# Designing an antibody Fv against a Bacillota demethylase

Target, a demethylase from Bacillota: MSIRKMKIQQGYIVYQIPAEEIVKLREADCFGNLCDSCNQTIEDTYYIPVLNWGMCKKCFDEWKETAIFYKEDTDFEELNIHWIEKWCDRLNISMTNTTFH

Starting Fv, numbered sequentially along each chain: VH: EVQLLESGGGLVQPGGSLRLSCAASGFTFSDYAMSWVRQAPGKGLEWVSSISREGGFTYYADSVKGRFTISRDNSKNTLYLQMNSLRAEDTAVYYCAREIQSSGPPSGQADVWGQGTTVTVSS VL: QAVLTQPASLSASPGASASLTCTLRSGISVGHRMIYWYQQKPGSPPQYLLRYFSDSIKQQGSGVPSRFSGSKDASANAGILLISGLQSEDEADYYCMIQYGNDGVFGGGTKLTVL

This is the structural model for those sequences.
């Protein structure tokens, strides 16, 4: 129902965007309908600010297993966190924070 | 077959204007962000501008900000670049490109390129 | 301080391998960048070869032979394009590209000569 903002074990922020909410972001021109990793059509989307990508669950799970924290990427991640949260605010899309794991 | 065909290049004096067009076919144009990339004679590739699928987001290289405007008309499957206040440094082949990336701000990660159109800025 | 640095030229023999590097400037980590690779032959537009993030997240361009592959050298902070089994048709300019902030950024290009 709402977007889940979560932090993976390596310390990166990820937004799990359910199909209901991704439609609103697509209508606002923020997201397309393809996984940026595999190019397959997706509905439920994992947005990964440090990559600036929307991924399907399969590609996200694979990335999460191999992701490595690099301090040098913090500024790029923060830029894209600001971008997605600004648009969610403008569209009145709520988020739940999930700390984890 | 995916195709991108640029037009509108030519010879123009410094301070002049040109409008480039790029006709797209063989894919759903509105599903893709688009970009312009240029190449000066004997030089490498330089990203110029990107536009999101519906035109809601536009981004420009610092060298062209305030002078160039990217736009698109999804009903005509056409990408545009309006170039004003042209300088000799803008002389290049200008390529239309379809971006791979589906989500987030577009930034020129292209998978399909047009043939290019040549812009020459000379007195 | 260019964002991406590529050697200007590289030579290799037919049938050998070429390793083309794309080095990111200090302060940008190769580990969380998708590296895009393009081939350009004289008089032609660039063609997309592949993108590489990791062995599990990568894409070969349509029709691009499997002898073209991507990798990364984290200790050198570099993306790598490997071309094995070099053919005379591989003689071209090769560009790497990343997203950097809201910008697309290309390397300066490497001219590969196949002797």
């Amino acid at each position: 129902m709402s977007i889940r903002k979560m932090k993976i074990q390596q310390g990166y922020i990820v937004y799990q965007i359910p199909a209901e909410e991704i439609v609103k972001l697509r209508e606002a021109d923020c997201f397309g309908n393809l996984c940026d990793s595999c190019n397959q059509t997706i509905e439920d989307t994992y947005y990964i600010p440090v990559l600036n990508w929307g991924m399907c669950k399969k590609c996200f799970d694979e990335w999460k297993e191999t992701a490595i924290f690099y301090k040098e990427d913090t500024d790029f991640e923060e830029l894209n966190i600001h971008w997605i949260e600004k648009w969610c605010d403008r569209l009145n899309i709520s988020m739940t924070n999930t700390t984890f794991h | 077959e995916v195709q991108l065909l640029e037009s509108g290049g030519g010879l123009v004096q410094p301070g002049g204007s040109l409008r480039l067009s790029c006709a797209a076919s063989g894919f759903t144009f509105s599903d893709y962000a688009m970009s312009w990339v240029r190449q000066a004679p004997g030089k490498g590739l330089e990203w110029v501008s990107s536009i999101s699928r519906e035109g809601g987001f536009t981004y420009y290289a610092d060298s062209v900000k305030g002078r160039f405007t990217i736009s698109r008309d999804n009903s005509k499957n056409t990408l545009y670049l309006q170039m004003n206040s042209l300088r000799a440094e803008d002389t290049a082949v200008y390529y239309c490109a379809r971006e791979i990336q589906s989500s987030g701000p577009p930034s020129g990660q292209a998978d399909v390129w047009g043939q290019g159109t040549t812009v020459t800025v000379s007195s | 301080q260019a964002v991406l640095t590529q050697p200007a030229s590289l030579s290799a023999s037919p049938g050998a391998s070429a390793s083309l590097t794309c080095t990111l400037r200090s302060g940008i980590s190769v580990g969380h960048r998708m590296i895009y690779w393009y081939q350009q032959k004289p008089g032609s537009p660039p063609q997309y070869l592949l993108r590489y993030f990791s062995d599990s997240i990568k894409q070969q361009g349509s029709g691009v032979p499997s002898r073209f592959s991507g990798s990364k050298d984290a200790s050198a902070n570099a993306g790598i394009l490997l071309i094995s089994g070099l053919q005379s048709e591989d003689e071209a300019d090769y560009y790497c590209m990343i997203q950097y902030g809201n910008d697309g950024v290309f390397g300066g290009g490497t001219k590969l000569t196949v002797l």

All structures and binding effects described here are computed predictions, not measurements.

## The loops around target D29 and N52

Problem: In CDR-H2, heavy-chain S52 hydrogen-bonds to target D29, while E54 contacts D29 through packing and a backbone hydrogen bond. What does S52Y/E54H do?

Solution: The modelled interaction gets weaker, so the starting design remains the template, the best design so far on which each round builds. H54 keeps the old contacts, but Y52 rests against target D29 and C30 without serine's hydrogen bond, a likely cost.

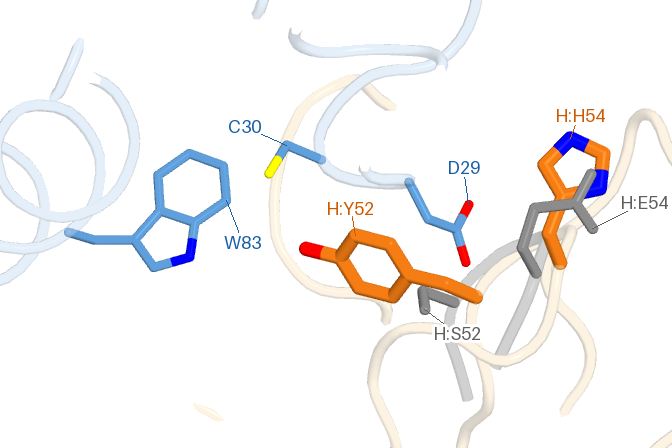
Heavy-chain S52Y/E54H near target D29, C30 and W83, with old side chains gray, new ones orange and target residues blue. Dashes in these pictures mark polar contacts in a single prediction; a bond that most other predictions lack is treated as absent in the text.

Problem: In CDR-H3, heavy-chain S103 contacts target F31 and D36, and G104 bonds to the C30 backbone. Light-chain H32 hydrogen-bonds to target Y12 and I68 and touches Y70 and D73. How does heavy-chain S103R/G104H fare with light-chain H32Y?

Solution: The predicted effect is negative. R103 and H104 only graze the target, and Y32 packs without histidine's hydrogen bonds. Together, these larger residues may fit poorly.

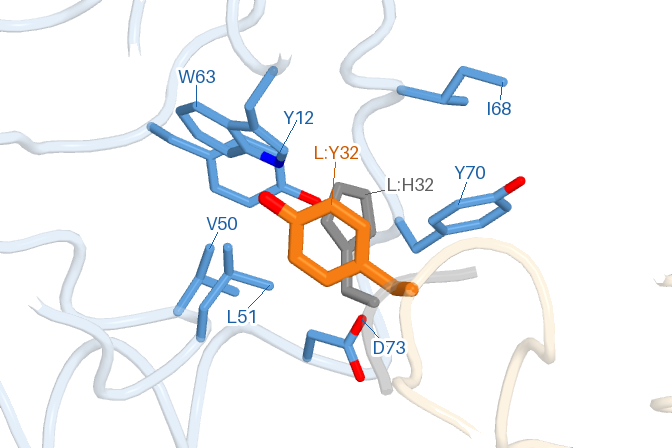
Light-chain H32Y among target Y12, I68, Y70 and D73.

Problem: Heavy-chain R53 contacts target D29 and G32, heavy-chain I100 has no steady partner, and light-chain M34 lies against target W53. What follows from heavy-chain R53S/I100T plus light-chain M34R?

Solution: Predicted affinity is about the same, and the template stays. S53 hydrogen-bonds to target D29, T100 makes only faint contact, and R34 keeps target W53 while bonding to the D36 backbone. The main contacts appear preserved.

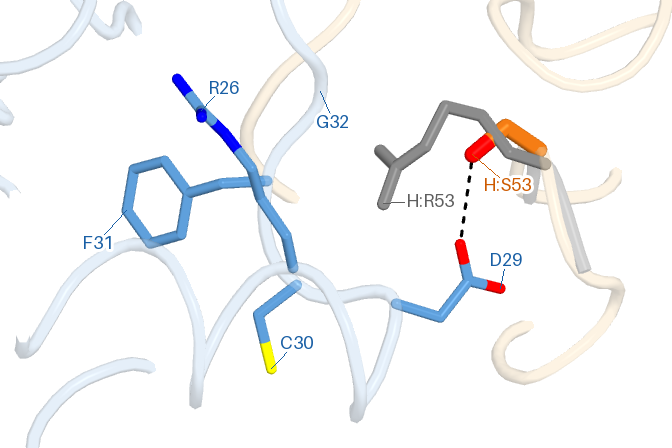
Heavy-chain R53S beside target D29 and G32.

Problem: Heavy-chain Q101 hydrogen-bonds to the backbone of target N52. What does Q101K do alone?

Solution: The predicted effect is neutral, and lysine is not adopted. K101 leans on target L34; heavy-chain S102 loses hydrogen bonds while S103 gains others, perhaps in compensation.

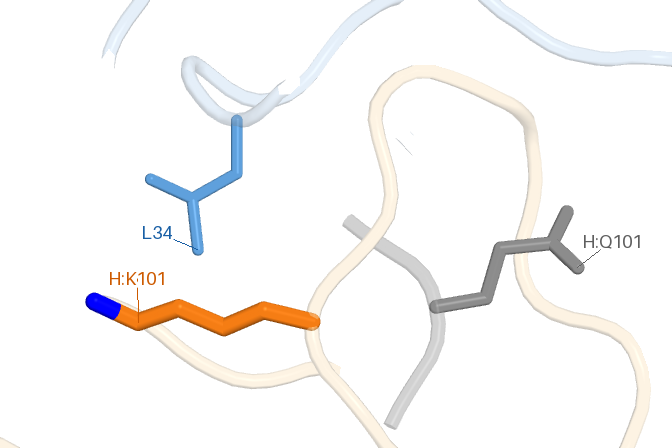
Heavy-chain Q101K near target L34, with the old binder overlaid on the new pose.

## Around target W83 and Y70

Problem: The backbones of heavy-chain G56 and P105 bond to target D29 and N52 respectively, and the proline touches target W83. What is the effect of G56S/P105Q?

Solution: The pair is expected to enhance affinity and enters the template. The old contacts persist, while S56 adds a side-chain hydrogen bond to target D29 and Q105 bonds to target N80. Either polar addition could be responsible.

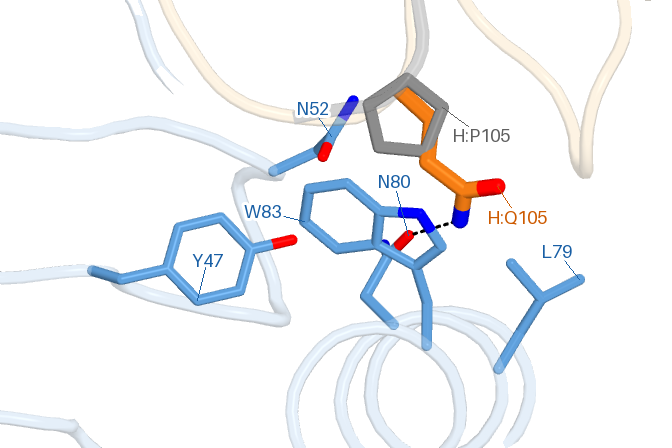
Heavy-chain P105Q beside target N52, N80 and W83.

Problem: Heavy-chain F57 nestles against target D29, C30 and W87, and light-chain S29 touches target Y70. What happens with heavy-chain F57V and light-chain S29Y?

Solution: This round weakens the modelled interaction. Y29 still meets target Y70, but V57 scarcely reaches its partners, suggesting that valine cannot cover the surface the ring does.

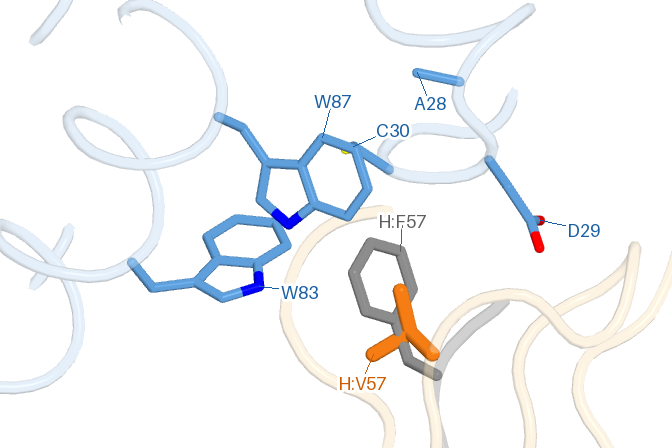
Heavy-chain F57V near target D29, C30 and W87.

Problem: Heavy-chain E54 and G104 contact target D29 and C30 respectively, and light-chain M34 meets target W53. What about heavy-chain E54Y/G104L with light-chain M34V?

Solution: Little change in affinity is predicted, so the template stands. Y54 and V34 keep their partners. L104 exchanges its backbone bond for packing against target D36, N52 and W53, possibly an even trade.

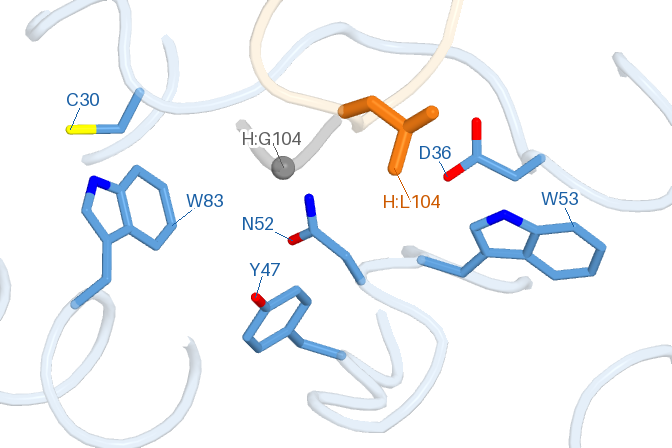
Heavy-chain G104L among target C30, D36, N52 and W53.

Problem: Heavy-chain Q105 bonds to target N52 and N80 and touches W83; light-chain S29 meets target Y70. How do heavy-chain Q105E and light-chain S29N compare?

Solution: The modelled interaction holds level, and neither is kept. E105 loses the bond to target N80, while N29 adds contact with target E72. That bond may be dispensable, or its loss offset.

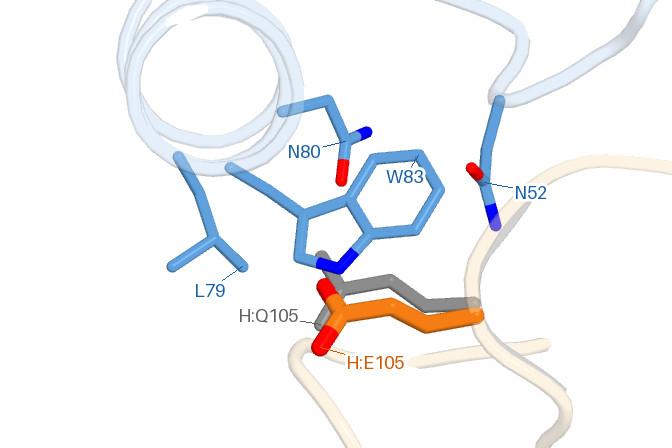
Heavy-chain Q105E near target N52, N80 and W83.

## Polar contacts at target D29, N52 and D73

Problem: The heavy-chain R53 and G55 backbones bond to target D29. In CDR-L3, light-chain Q99 hydrogen-bonds to target N52 and touches F76. What does heavy-chain R53S/G55R do with light-chain Q99I?

Solution: The predicted effect is strongly negative. S53 and R55 still bond to target D29, but heavy-chain S56 loses its side-chain bond there, and I99 has no stable contact. Because R53S also appears in a neutral round, G55R and Q99I are the likelier causes.

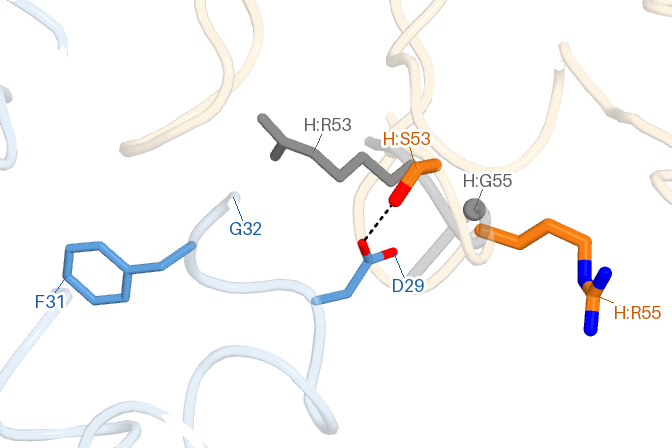
Heavy-chain R53S/G55R beside target D29, F31 and G32.

Problem: Heavy-chain R53 bonds to target D29, Q101 to target N52, and Q105 to target N52 and N80. What results from R53K/Q101E/Q105P?

Solution: These substitutions are expected to reduce affinity. K53 keeps its backbone bond, but E101 merely touches target L34, and P105 target N52 and W83. Lost hydrogen bonding along CDR-H3 is a plausible reason.

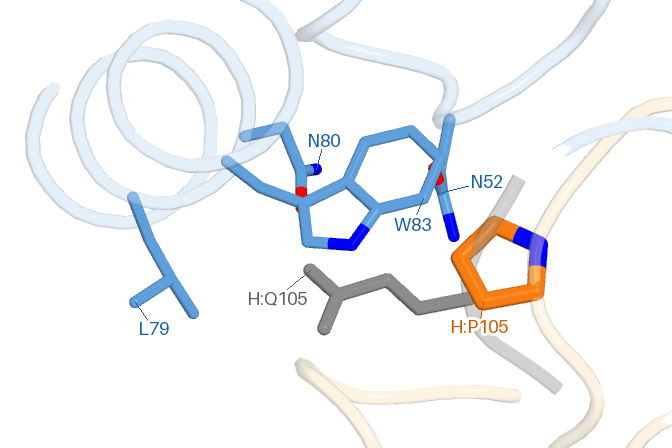
Heavy-chain Q105P near target N52, N80 and W83.

Problem: Starting from those same heavy-chain bonds to target N52 and N80, what does Q101L/Q105P do?

Solution: Again the modelled interaction gets weaker. L101 lies against target L34, and P105 bonds to target N52 but not N80. Since Q101K loses its bond without predicted cost, the return to proline is suspect, though not isolated.

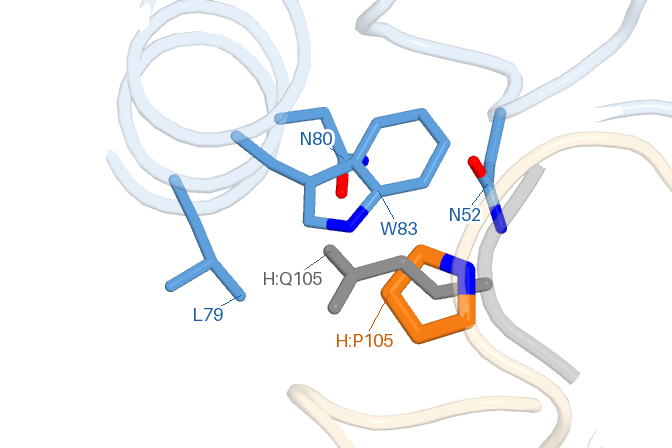
Heavy-chain Q105P with target L79, N80 and W83.

Problem: Heavy-chain S52 hydrogen-bonds to target D29, and light-chain R33 forms a salt bridge with target D73. What follows from heavy-chain S52Y and light-chain R33Y?

Solution: A large drop in affinity is predicted. Y52 touches target D29 without bonding, and Y33 has no lasting contact. The drop exceeds that of the earlier S52Y round, suggesting that the charge pair matters.

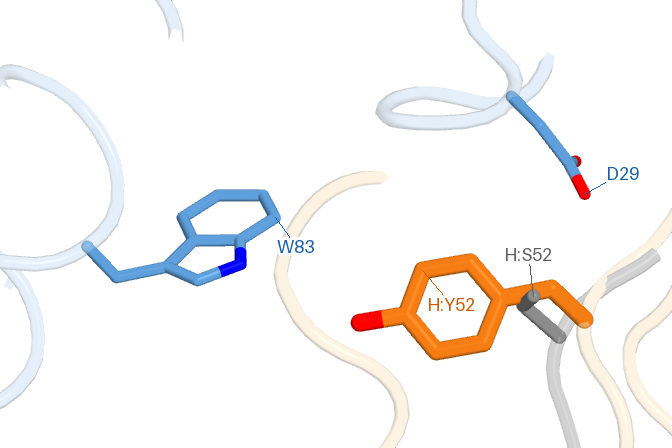
Heavy-chain S52Y beside target D29 and W83.

## Heavy-chain positions near target C30 and D36

Problem: Heavy-chain F57 covers target D29, C30 and W87, while light-chain S29 meets target Y70. How does heavy-chain F57L fare with light-chain S29W?

Solution: Expected affinity falls. W29 keeps target Y70, but L57 retains only target W87. Hydrophobicity alone may not replace a broad, flat ring.

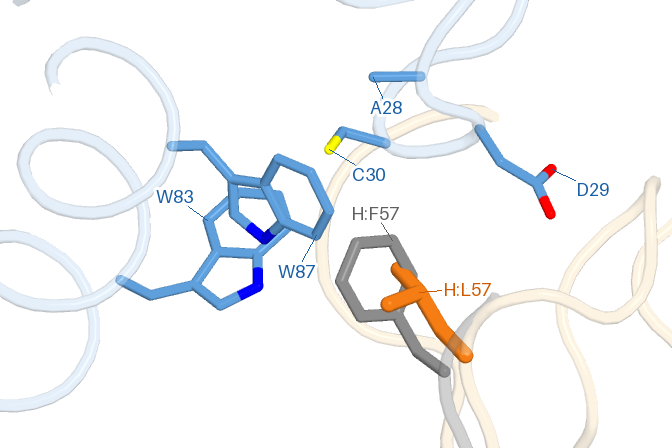
Heavy-chain F57L near target D29, C30 and W87.

Problem: Heavy-chain G104 shares a backbone hydrogen bond with target C30. What does adding a methyl group through G104A do?

Solution: The modelled interaction gets stronger, and this lone substitution joins the template. A104 packs against target N52 in place of the old bond, and neighboring hydrogen bonds rearrange. Alanine may fill a small space or steady the loop.

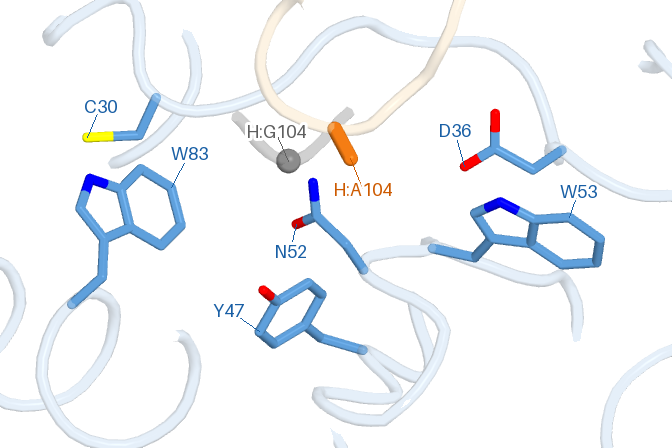
Heavy-chain G104A among target C30, D36 and N52.

Problem: Heavy-chain I100 makes no consistent target contact. Does I100L matter?

Solution: Predicted affinity hardly moves, and isoleucine stays. Leucine also lacks a target partner, which probably explains the indifference.

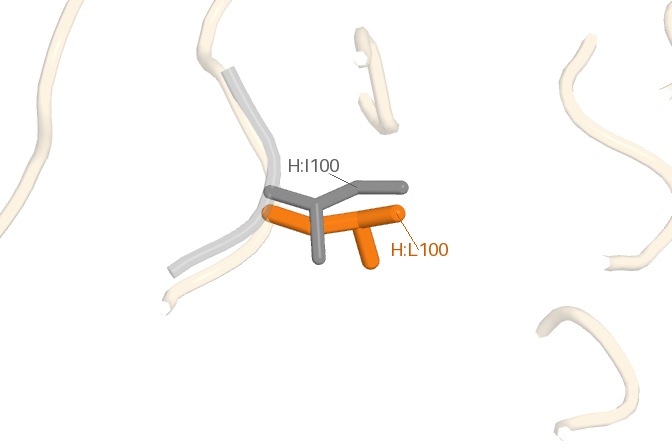
Heavy-chain I100L, with no target residue near enough to draw.

Problem: Heavy-chain F57 now touches target D29, C30, W83 and W87, and heavy-chain S102 hydrogen-bonds to target D36. What comes of F57Y/S102I?

Solution: The pair is expected to reduce affinity. Y57 bonds to the target D29 backbone but leaves W83, and I102 only brushes target G32 and D36. Either loss might outweigh the new contacts.

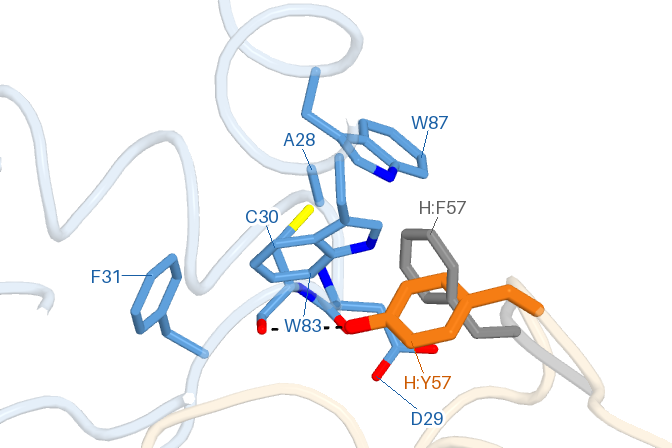
Heavy-chain F57Y beside target D29, W83 and W87.

## CDR-L1 and the heavy-chain loops

Problem: Heavy-chain E54 contacts target D29, while heavy-chain P106 has no steady partner. Light-chain H32 now bonds to target Y12 and D73 and touches L51 and Y70. What does heavy-chain E54L/P106S do with light-chain H32N?

Solution: The predicted effect is positive, and all three enter the template. L54 and N32 keep the existing hydrogen bonds, and S106 remains unengaged. Heavy-chain R53 gains a salt bridge to target D29 and a bond to the R26 backbone. Removing negative charge near D29 may help, but E54H and E54Y bring no predicted gain in their combinations, so the cause is unresolved.

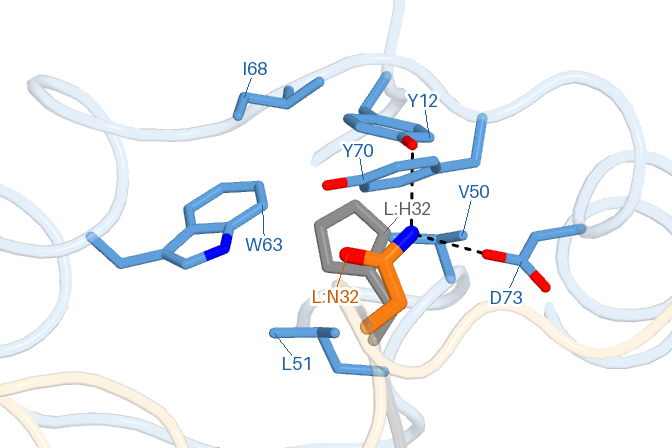
Light-chain H32N among target Y12, L51, Y70 and D73.

Problem: Heavy-chain S102 and A104 bond to the backbones of target G32 and C30, while heavy-chain S103 skims the surface. What does S102F/S103R/A104S do?

Solution: The modelled interaction is about as strong, leaving the template unchanged. F102 reaches target L34, R103 forms a salt bridge with target D36 and bonds to N52, and S104 bonds to target D29. Heavy-chain Q105 loses its bond to target N52, but the contacts do not clearly explain the tie.

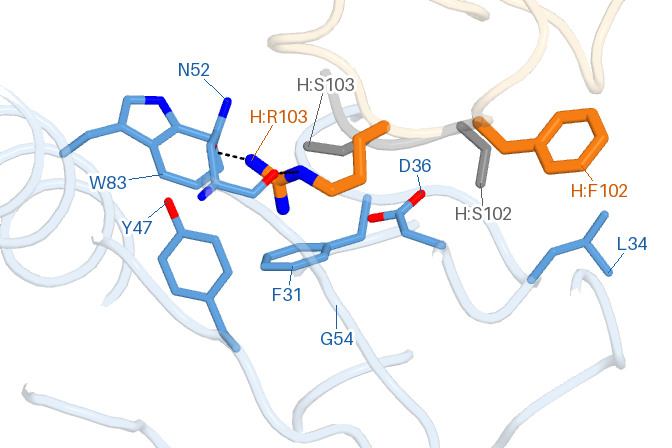
Heavy-chain S102F/S103R near target L34, D36 and N52.

## The whole interface

The best design carries heavy-chain E54L/G56S/G104A/P105Q/P106S and light-chain H32N, and its predicted binding is far stronger than that of the starting Fv.

Final sequence: VH: EVQLLESGGGLVQPGGSLRLSCAASGFTFSDYAMSWVRQAPGKGLEWVSSISRLGSFTYYADSVKGRFTISRDNSKNTLYLQMNSLRAEDTAVYYCAREIQSSAQSSGQADVWGQGTTVTVSS VL: QAVLTQPASLSASPGASASLTCTLRSGISVGNRMIYWYQQKPGSPPQYLLRYFSDSIKQQGSGVPSRFSGSKDASANAGILLISGLQSEDEADYYCMIQYGNDGVFGGGTKLTVL

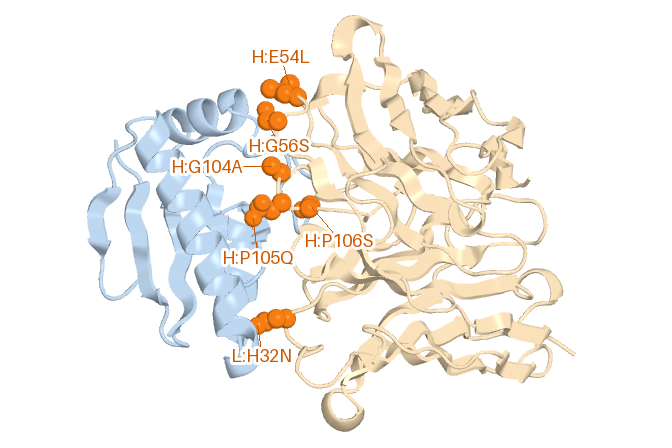
The final complex, with the target pale blue, the binder pale orange and side chains that differ from the start as orange spheres.

The predictions favor surrounding target D29 with hydrogen-bond donors: the CDR-H2 backbone and small serines at heavy-chain 52 and 56. Beside them, phenylalanine at heavy-chain 57 covers target C30, W83 and W87. In CDR-H3 they favor alanine at 104, the only gain traced to a single substitution, and a long polar residue such as glutamine at 105, facing target N80 and W83.

On the light chain, they favor a compact polar residue at 32 for target Y12 and D73, and arginine at 33 to pair with D73. Light-chain F53 and I57, never varied, supply hydrophobic packing against target W53 and W63.

The predictions argue against tyrosine at heavy-chain 52, replacing heavy-chain F57, restoring heavy-chain P105, removing the light-chain R33 charge, or combining heavy-chain G55R with light-chain Q99I, although each warning rests on combined substitutions. Extra bulk at heavy-chain 102 to 104, beyond that alanine, brings no predicted gain even when it adds contacts.